The binder covers a patch of helices, loops and exposed strand, with both greasy and charged side chains, on an isochorismatase-like domain-containing protein from Thermodesulfobacteriota.

Target sequence: MQLNCPELLNPRRCSLLVIDPQERLMKAIHKADRVIRNSAVMIHCAKAMEMPIIATTQYVKGLGPFVPELAELLADVICVDKVEFNALANNNVGSILKTLPACVDTLIILGVEAHVCIYQTAVCAIKTGYRPWIVADAVSSRKKRNTELALSRLEAIGASVGPAEMAIYELLGKAGTPTFKALLPHLK

Starting minibinder, 92 residues: MLSSREFWRELNRLLREMKREAKKLLDEGKYEEANEKAIEYAEKIAKLLKENGVDVELDPEVVEQPTESGKPIRVIMVYIEDGWLVLGRMYR

Backbone model:
């Protein structure tokens, strides 16, 4: 593993993973509104850059659909229902990941819960040769402390961790482009 | 078999068309027609996936899901050996 100076995010080398932002899960999540807003911003960014986006649900028959705020935005995103907490352990997620361009080596990860599905997926991403980039203000758990412990552990094992704005500015690279202008309203 | 870039471009094209066509019918109150259109696209997407190495059975199912508001939505699910691919969400 090369730890000296990881590359800045390159949109051609990234895929966005949107993990389990389901209505029944989100109503118990600490700072759920922040997770939803920053998830939406990241999805808009990924779409503007034509970045592959993969979404998951956890046992959708029991836990229900995505939150209304994200439902339309995700309606044209491929979604895999899973019972695994580690999304990469799901065979269908794994098969779809194999269709990604060979240059994609970075998974930008957001959703819930930080200490369960996000954590286990990110650990597996490292073990399978991906660089996980965890959108810290677009992940959460029912308890704030579990989010903090998950992010701390992920940093310690080599995952990149930062807020949505950090990821977006790395992906953009420079101001003044059509993409920058399209995303600016979402950045304030 | 398409290149990865061609596959994702075609997948996204089909998903966007499905969203647009289904939304148009839903806005007109044509819920069964929207479901039928979504199933039509689900079959096209499943075929695209299978042709590109994602093993998919072409047997879509419409499942009703409750929401917190109490109004159910319909979800288009395609059985895949060990789970489900969720392709569309319909309101009603």
């Amino acid at each position: 593993m090369q730890l000296n100076c990881p590359e800045l995010l390159n949109p051609r080398r990234c895929s966005l993973l949107v993990i389990d932002p389901q209505e029944r899960l989100m109503k118990a999540i600490h700072k759920a509104d922040r997770v939803i807003r920053n998830s939406a911003v990241m999805i808009h960014c990924a779409k503007a850059m034509e970045m592959p986006i993969i979404a998951t649900t956890q046992y959708v028959k029991g836990l229900g659909p995505f939150v209304p705020e994200l439902a339309e935005l995700l309606a044209d995103v491929i979604c895999v229902d899973k019972v695994e907490f580690n999304a990469l352990a799901n065979n269908n997620v794994g098969s779809i990941l194999k269709t990604l361009p060979a240059c994609v080596d970075t998974l930008i990860i957001l959703g819930v819960e930080a200490h369960v599905c996000i954590y286990q997926t990110a650990v597996c991403a490292i073990k399978t040769g991906y660089r996980p980039w965890i959108v810290a203000d677009a992940v959460s758990s029912r308890k704030k402390r579990n989010t903090e412990l998950a992010l701390s552990r992920l940093e310690a094992i080599g995952a990149s961790v930062g807020p949505a704005e950090m990821a977006i500015y790395e992906l953009l690279g420079k101001a003044g482009t059509p993409t920058f202008k399209a995303l600016l309203p979402h950045l304030k | 078999m398409l290149s990865s870039r061609e596959f994702w471009r075609e997948l996204n094209r089909l998903l966007r068309e499905m969203k647009r066509e289904a939304k148009k019918l839903l806005d007109e109150g044509k819920y069964e027609e929207a479901n039928e259109k979504a199933i039509e696209y689900a079959e096209k997407i499943a075929k695209l996936l299978k042709e590109n190495g994602v093993d998919v059975e072409l047997d879509p199912e419409v499942v009703e899901q409750p929401t917190e508001s109490g109004k159910p939505i319909r979800v288009i699910m395609v059985y895949i050996e060990d789970g489900w691919l969720v392709l569309g969400r319909m309101y009603r």

All structures and binding outcomes here come from computed models of the complex, not from measurements. Each trial makes replacements in the incumbent, the best binder so far.

Problem: Val75 and Met90, on the binder's second and third strands, make no lasting contact with the target. What does Val75Pro/Met90Leu do?

Solution: Predicted binding is stronger, and this becomes the incumbent. Pro75 rests against target Ala71 and Ala75, and Leu90 against target Pro65. The binder shifts, and its Arg74 gains a salt bridge to target Glu23. The new nonpolar contacts probably help, though neither replacement is tested alone.

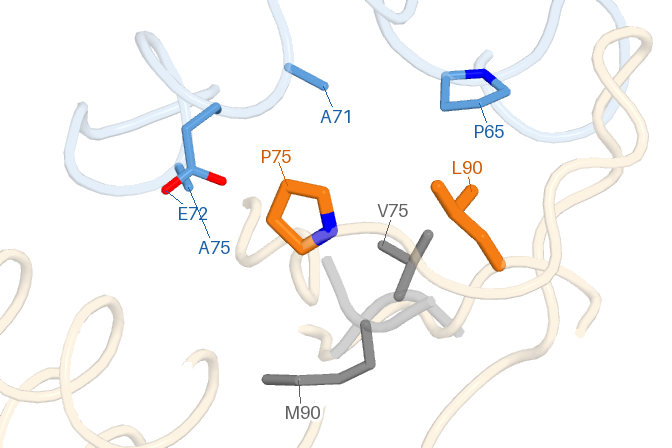
Val75Pro/Met90Leu near target Pro65, Ala71 and Ala75, with the old binder overlaid on the new pose (old side chains gray, new ones orange, target residues blue). In every panel, a dashed line is a polar contact in that particular model; the text counts only contacts that most of the models share.

Problem: Trp8, on the binder's first helix, nestles among target Pro52, Ile54, Ile78, Ile96 and Leu100 and hydrogen bonds to target Thr99. Pro75 touches the two target alanines. How does Trp8Phe/Pro75Tyr fare?

Solution: Predicted affinity decreases sharply. No reliable arrangement of the complex emerges, so contacts cannot explain the loss.

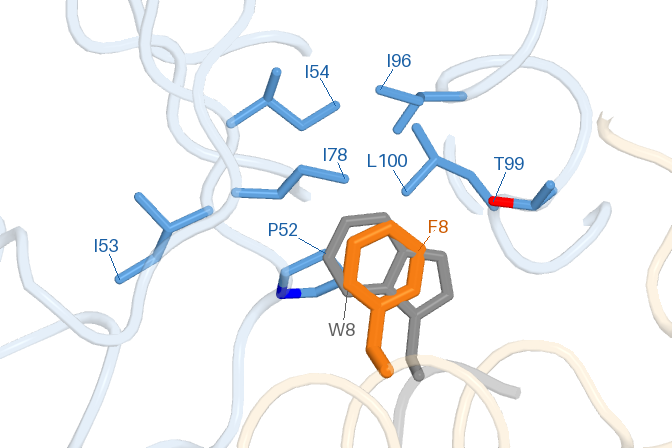
Trp8Phe, with target Pro52, Ile96, Thr99 and Leu100.

Problem: Binder Arg16, on the first helix, lies against target Asp76, while loop residue Gly53 grazes target Ser95. Does Arg16Lys/Gly53His matter?

Solution: The pair is predicted to be harmless but no improvement, so the incumbent stays. Lys16 and His53 only brush those same partners. Keeping the positive charge may be enough at position 16.

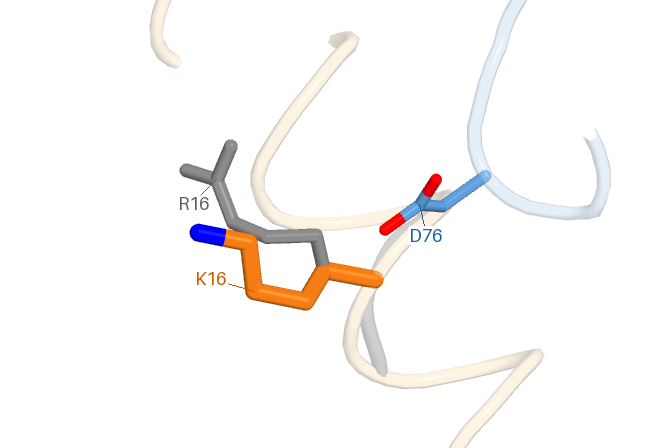
Arg16Lys beside target Asp76.

Problem: Lys19, on the binder's first helix, forms salt bridges with target Glu72 and Asp76 but sits near the target's positive Lys47. Gln65, on the first strand, skims target Val60. What about Lys19Asn/Gln65Met?

Solution: Predicted binding is about the same, and neither is kept. Asn19 hydrogen bonds to the backbone of target Ala75, and Met65 leans on target Val60. These contacts and reduced repulsion may offset the lost salt bridges.

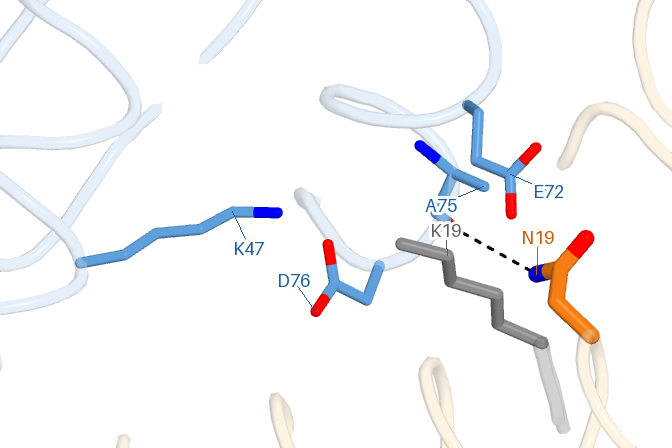
Lys19Asn, with target Lys47, Glu72, Ala75 and Asp76.

Problem: Arg74, on the binder's second strand, pairs with target Glu23 and touches target Pro68, while Lys19 still has its acidic partners. What follows from Lys19Asn/Arg74Tyr?

Solution: Predicted affinity hardly moves, leaving the incumbent in place. Asn19 again bonds to target Ala75, and Tyr74 lies against target Glu72. The salt bridges at both positions appear replaceable.

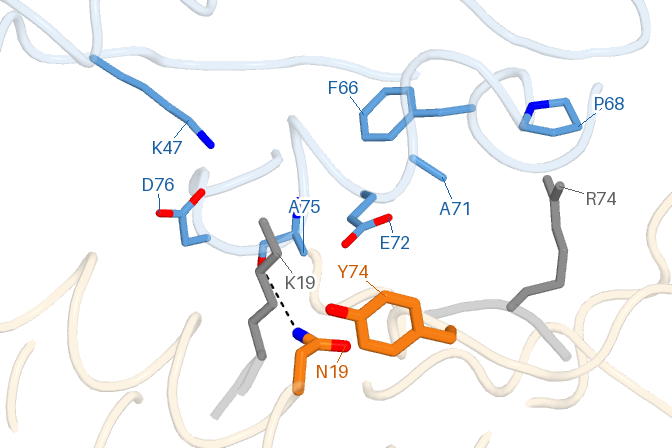
Lys19Asn/Arg74Tyr, with target Pro68, Glu72, Ala75 and Asp76.

Problem: Ser4, early in the binder's first helix, hydrogen bonds to the target backbone at Thr99 and Leu100 and touches target Pro101. Binder Asp59, in a loop, and Trp84 and Tyr91, on the third strand, have no regular target partner. What does Ser4Ala/Asp59Asn/Trp84Lys/Tyr91Arg bring?

Solution: The set is predicted to be helpful, and all four carry forward. Ala4 keeps the proline contact but loses the hydrogen bonds, so contacts do not explain the gain. Alanine's preference for helices could contribute, as could trading aromatics for charges away from the interface.

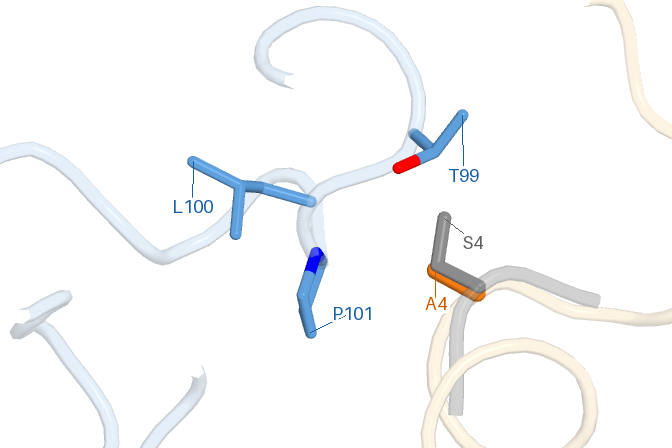
Ser4Ala beside target Thr99, Leu100 and Pro101.

Problem: Ile80, on the binder's second strand, makes backbone hydrogen bonds with target Cys79 and Asp81 and contacts target Ile78, Val80 and Asn92. In the following binder loop, the backbone of Asp82 bonds to that same asparagine. How does Ile80Val/Asp82Val do?

Solution: Predicted binding is much weaker. Binder Val80 retains only the backbone bond to target Cys79, and Val82 scarcely reaches target Asn92. A shorter side chain at 80, a branched one in the loop, or both may loosen the pairing of binder and target strands.

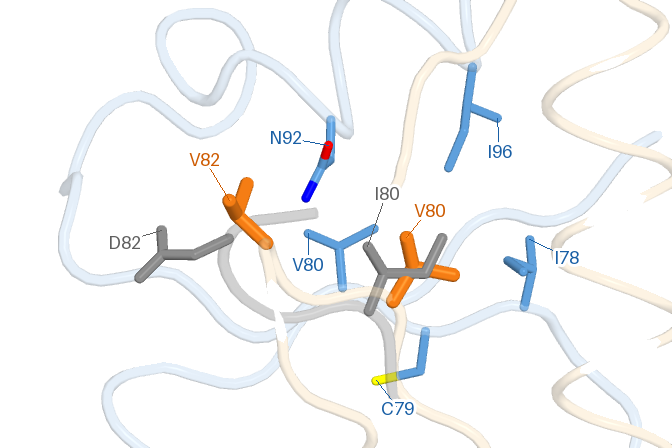
Ile80Val/Asp82Val, with target Ile78, Cys79, Val80 and Asn92.

Problem: Binder Trp8 occupies its hydrophobic pocket, and Asp82 bonds to target Asn92. What is the effect of Trp8Phe/Asp82Tyr?

Solution: Predicted affinity decreases. Tyr82 adds hydrogen bonds to target Val83 and Glu84, but Phe8 loses touch with target Ile54 and Ile78 and no longer hydrogen bonds to target Thr99. The smaller ring, lacking tryptophan's NH, is the likelier cause, although it is not isolated.

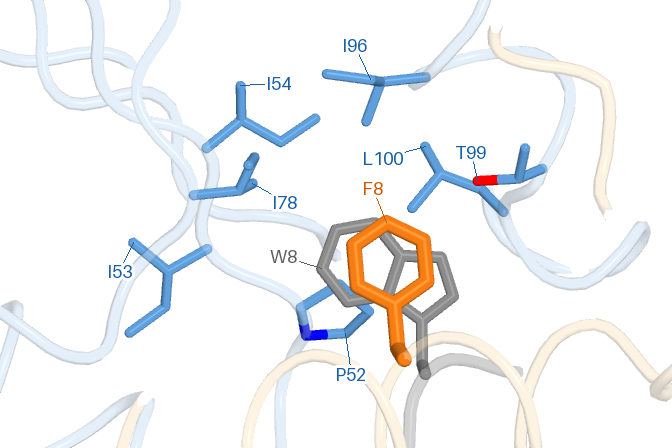
Trp8Phe, with target Pro52, Ile54, Ile78 and Thr99.

Problem: Binder loop residue Val54 touches target Ser95 and Ile96, next to the pocket holding Trp8. What happens with Trp8Tyr/Val54Ala?

Solution: This pair is predicted to be very harmful. Tyr8 gives up most pocket contacts and hydrogen bonds to the target backbone at Met51 and Ile53, while Ala54 makes only glancing contact. Binder Leu11 also loses target Ile78. Poorer burial of this greasy patch is a plausible reason.

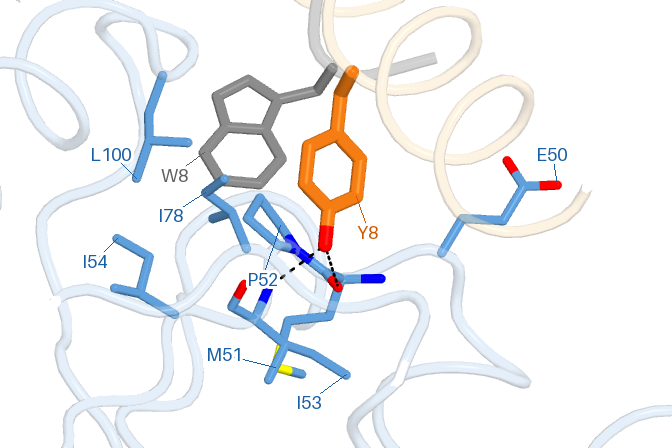
Trp8Tyr, with target Met51, Pro52, Ile53 and Ile78.

Problem: On the binder's first helix, Ala4 touches target Pro101 and Leu11 touches target Ile78. Strand residue Val78 grazes target Cys79, and the backbone of loop residue Gly83 bonds to target Asn92. Where does Ala4Val/Leu11Ile/Val78Ala/Gly83Glu lead?

Solution: To far weaker predicted binding. Val4 adds target Leu100, and Ile11 and Ala78 keep their partners, but Glu83 loses the hydrogen bond and binder Ile80 parts from target Ile78. The loop may need glycine's flexibility, though any of the four could contribute.

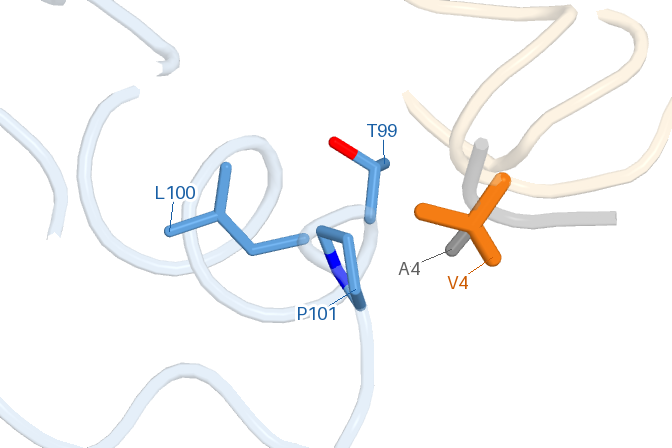
Ala4Val beside target Thr99, Leu100 and Pro101.

Problem: Binder Phe7, on the first helix, rests on target Thr99. Along the second strand, Ile76 has no consistent partner, Met77 touches target Phe66, and Tyr79 touches target Val60 and Cys79. How does Phe7Leu/Ile76Ala/Met77Arg/Tyr79Leu compare?

Solution: Predicted binding is weaker. Leu7 keeps its contact, and Arg77 bonds to the target backbone at Leu74 and Val77. However, Leu79 loses target Val60, and binder Pro75 leaves both target alanines. A charge amid nonpolar residues, or the smaller side chains around it, may unseat the strand.

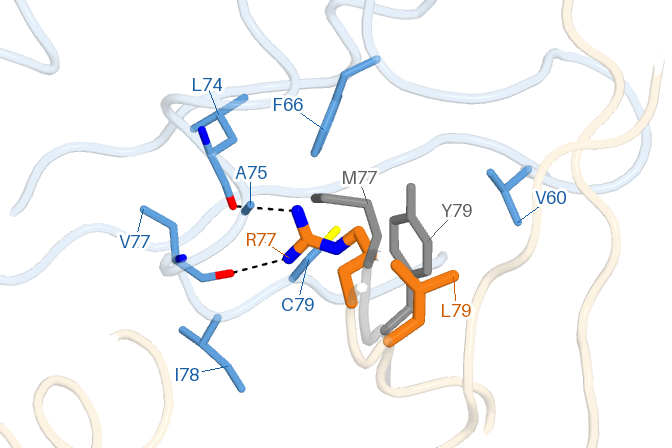
Met77Arg/Tyr79Leu, with target Val60, Phe66, Leu74, Val77 and Cys79.

Problem: Binder Leu11 touches target Ile78, Gly53 skims target Ser95, Arg74 pairs with target Glu23, and Pro75 sits on the target helix at Ala71, Glu72 and Ala75. What comes of Leu11Met/Gly53Glu/Arg74Glu/Pro75Asn?

Solution: Predicted affinity is essentially unchanged, and the incumbent remains. Met11 and Glu53 keep the old contacts, Glu74 disengages, and Asn75 retains only target Ala75. New contacts from elsewhere in the binder to target Pro65 and Pro68 may compensate.

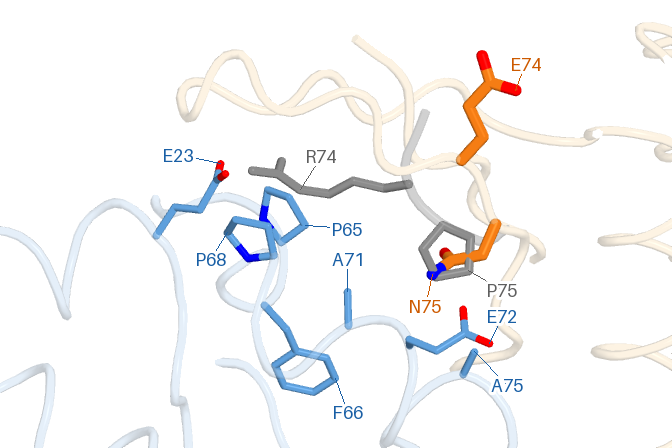
Arg74Glu/Pro75Asn, with target Glu23, Pro68, Ala71 and Ala75.

Problem: Binder Trp8 and Pro75 sit in the pocket and on the target helix, respectively. Leu49, on the second helix, brushes target Ile78, and loop residue Asp55 brushes target Asn92. What does Trp8Glu/Leu49Trp/Asp55His/Pro75Leu do?

Solution: Predicted affinity decreases greatly, and the modelled complex is too uncertain to read contacts from. Placing a carboxylate in a hydrophobic pocket is usually costly, making Glu8 a suspect, but the other replacements are not cleared.

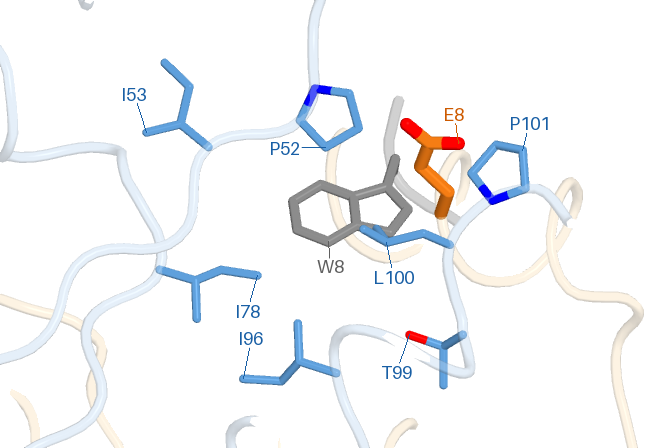
Trp8Glu, with target Pro52, Ile78, Ile96 and Leu100.

Problem: Binder Arg74 contacts target Glu23 and Pro68, while Gly88, on the third strand, has no stable partner. What is the result of Arg74Gly/Gly88Lys?

Solution: Predicted affinity increases, giving a new incumbent. Gly74 makes no lasting contact, and Lys88 only grazes target Val60. Elsewhere, binder Thr67 and Ser69 now hydrogen bond to target Glu23 and Gln65 meets target Pro65, although Trp8 loses target Ile54 and Ile78. Designs with tyrosine or glutamate at 74 bring no gain, so merely removing arginine seems insufficient. Glycine may let the neighbouring loop settle, or Lys88 may contribute.

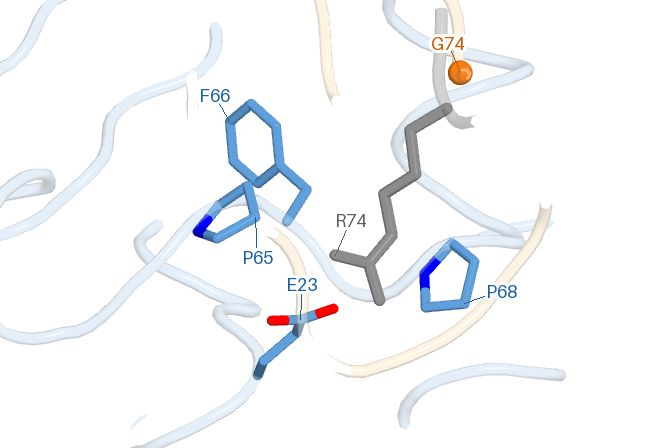
Arg74Gly, with target Glu23, Pro65, Phe66 and Pro68.

Problem: Binder Ala4 touches target Pro101, and Met77 now lies among target Phe66, Ala71, Leu74 and Ala75. How does Ala4Val/Met77Tyr fare?

Solution: It is predicted to be harmful and is dropped. Val4 adds target Leu100 and Tyr77 keeps methionine's partners, but binder Val54 loses target Ile96 and Gln65 loses target Pro65. Local contacts offer no clear explanation; the extra bulk may nudge the binder out of place.

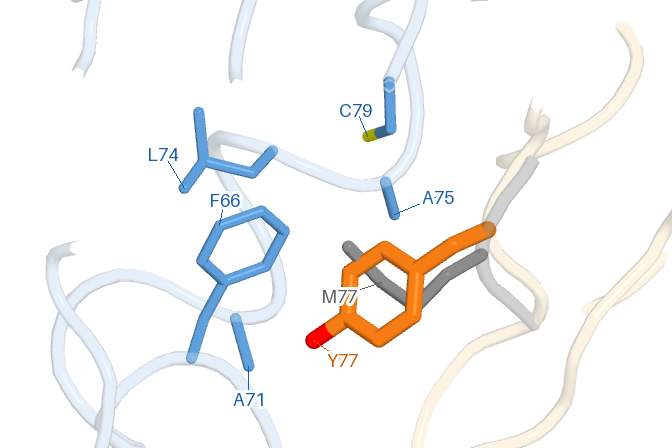
Met77Tyr among target Phe66, Ala71, Leu74 and Ala75.

The best design carries Ser4Ala/Asp59Asn/Arg74Gly/Val75Pro/Trp84Lys/Gly88Lys/Met90Leu/Tyr91Arg. Its interface is modelled with confidence, and its predicted binding is much stronger than the starting design's.

Final sequence: MLSAREFWRELNRLLREMKREAKKLLDEGKYEEANEKAIEYAEKIAKLLKENGVDVELNPEVVEQPTESGKPIGPIMVYIEDGKLVLKRLRR

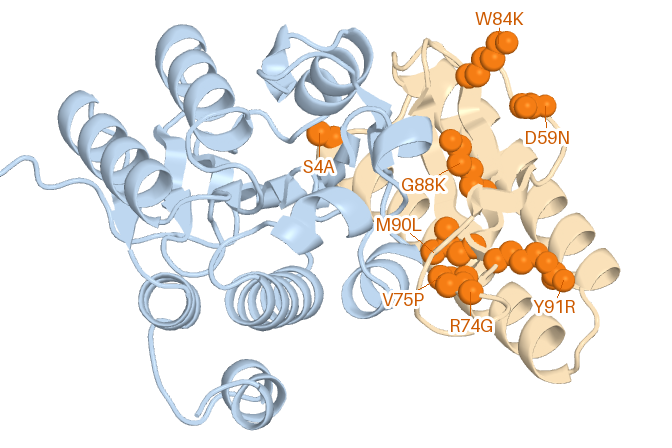
The final complex, with the target pale blue, the binder pale orange and side chains that differ from the start as orange spheres.

The predictions favor a binder that holds this target with both a helix and a strand. On the helix, they favor tryptophan at 8, offering a large ring and a hydrogen bond donor to the pocket by target Thr99; every trial replacing it fares worse, though always alongside other replacements. Nonpolar side chains at 11 and 15 cover target Ile78, and a small alanine suits position 4.

On the strand, they favor Ile80, with its backbone paired to target Cys79 and Asp81, along with Tyr79, a flexible nonpolar Met77 and a compact residue such as proline at 75. Nearby, the best model has glycine at 74, small hydroxyl side chains at 67 and 69 facing target Glu23, and Leu90 on target Pro65. Salt bridges from binder positions 19 and 74 look optional. The predictions discourage combinations that shrink or charge position 8, put valine at 4 or a charged or aromatic residue at 77, or disturb Ile80 and the loop at 82 and 83.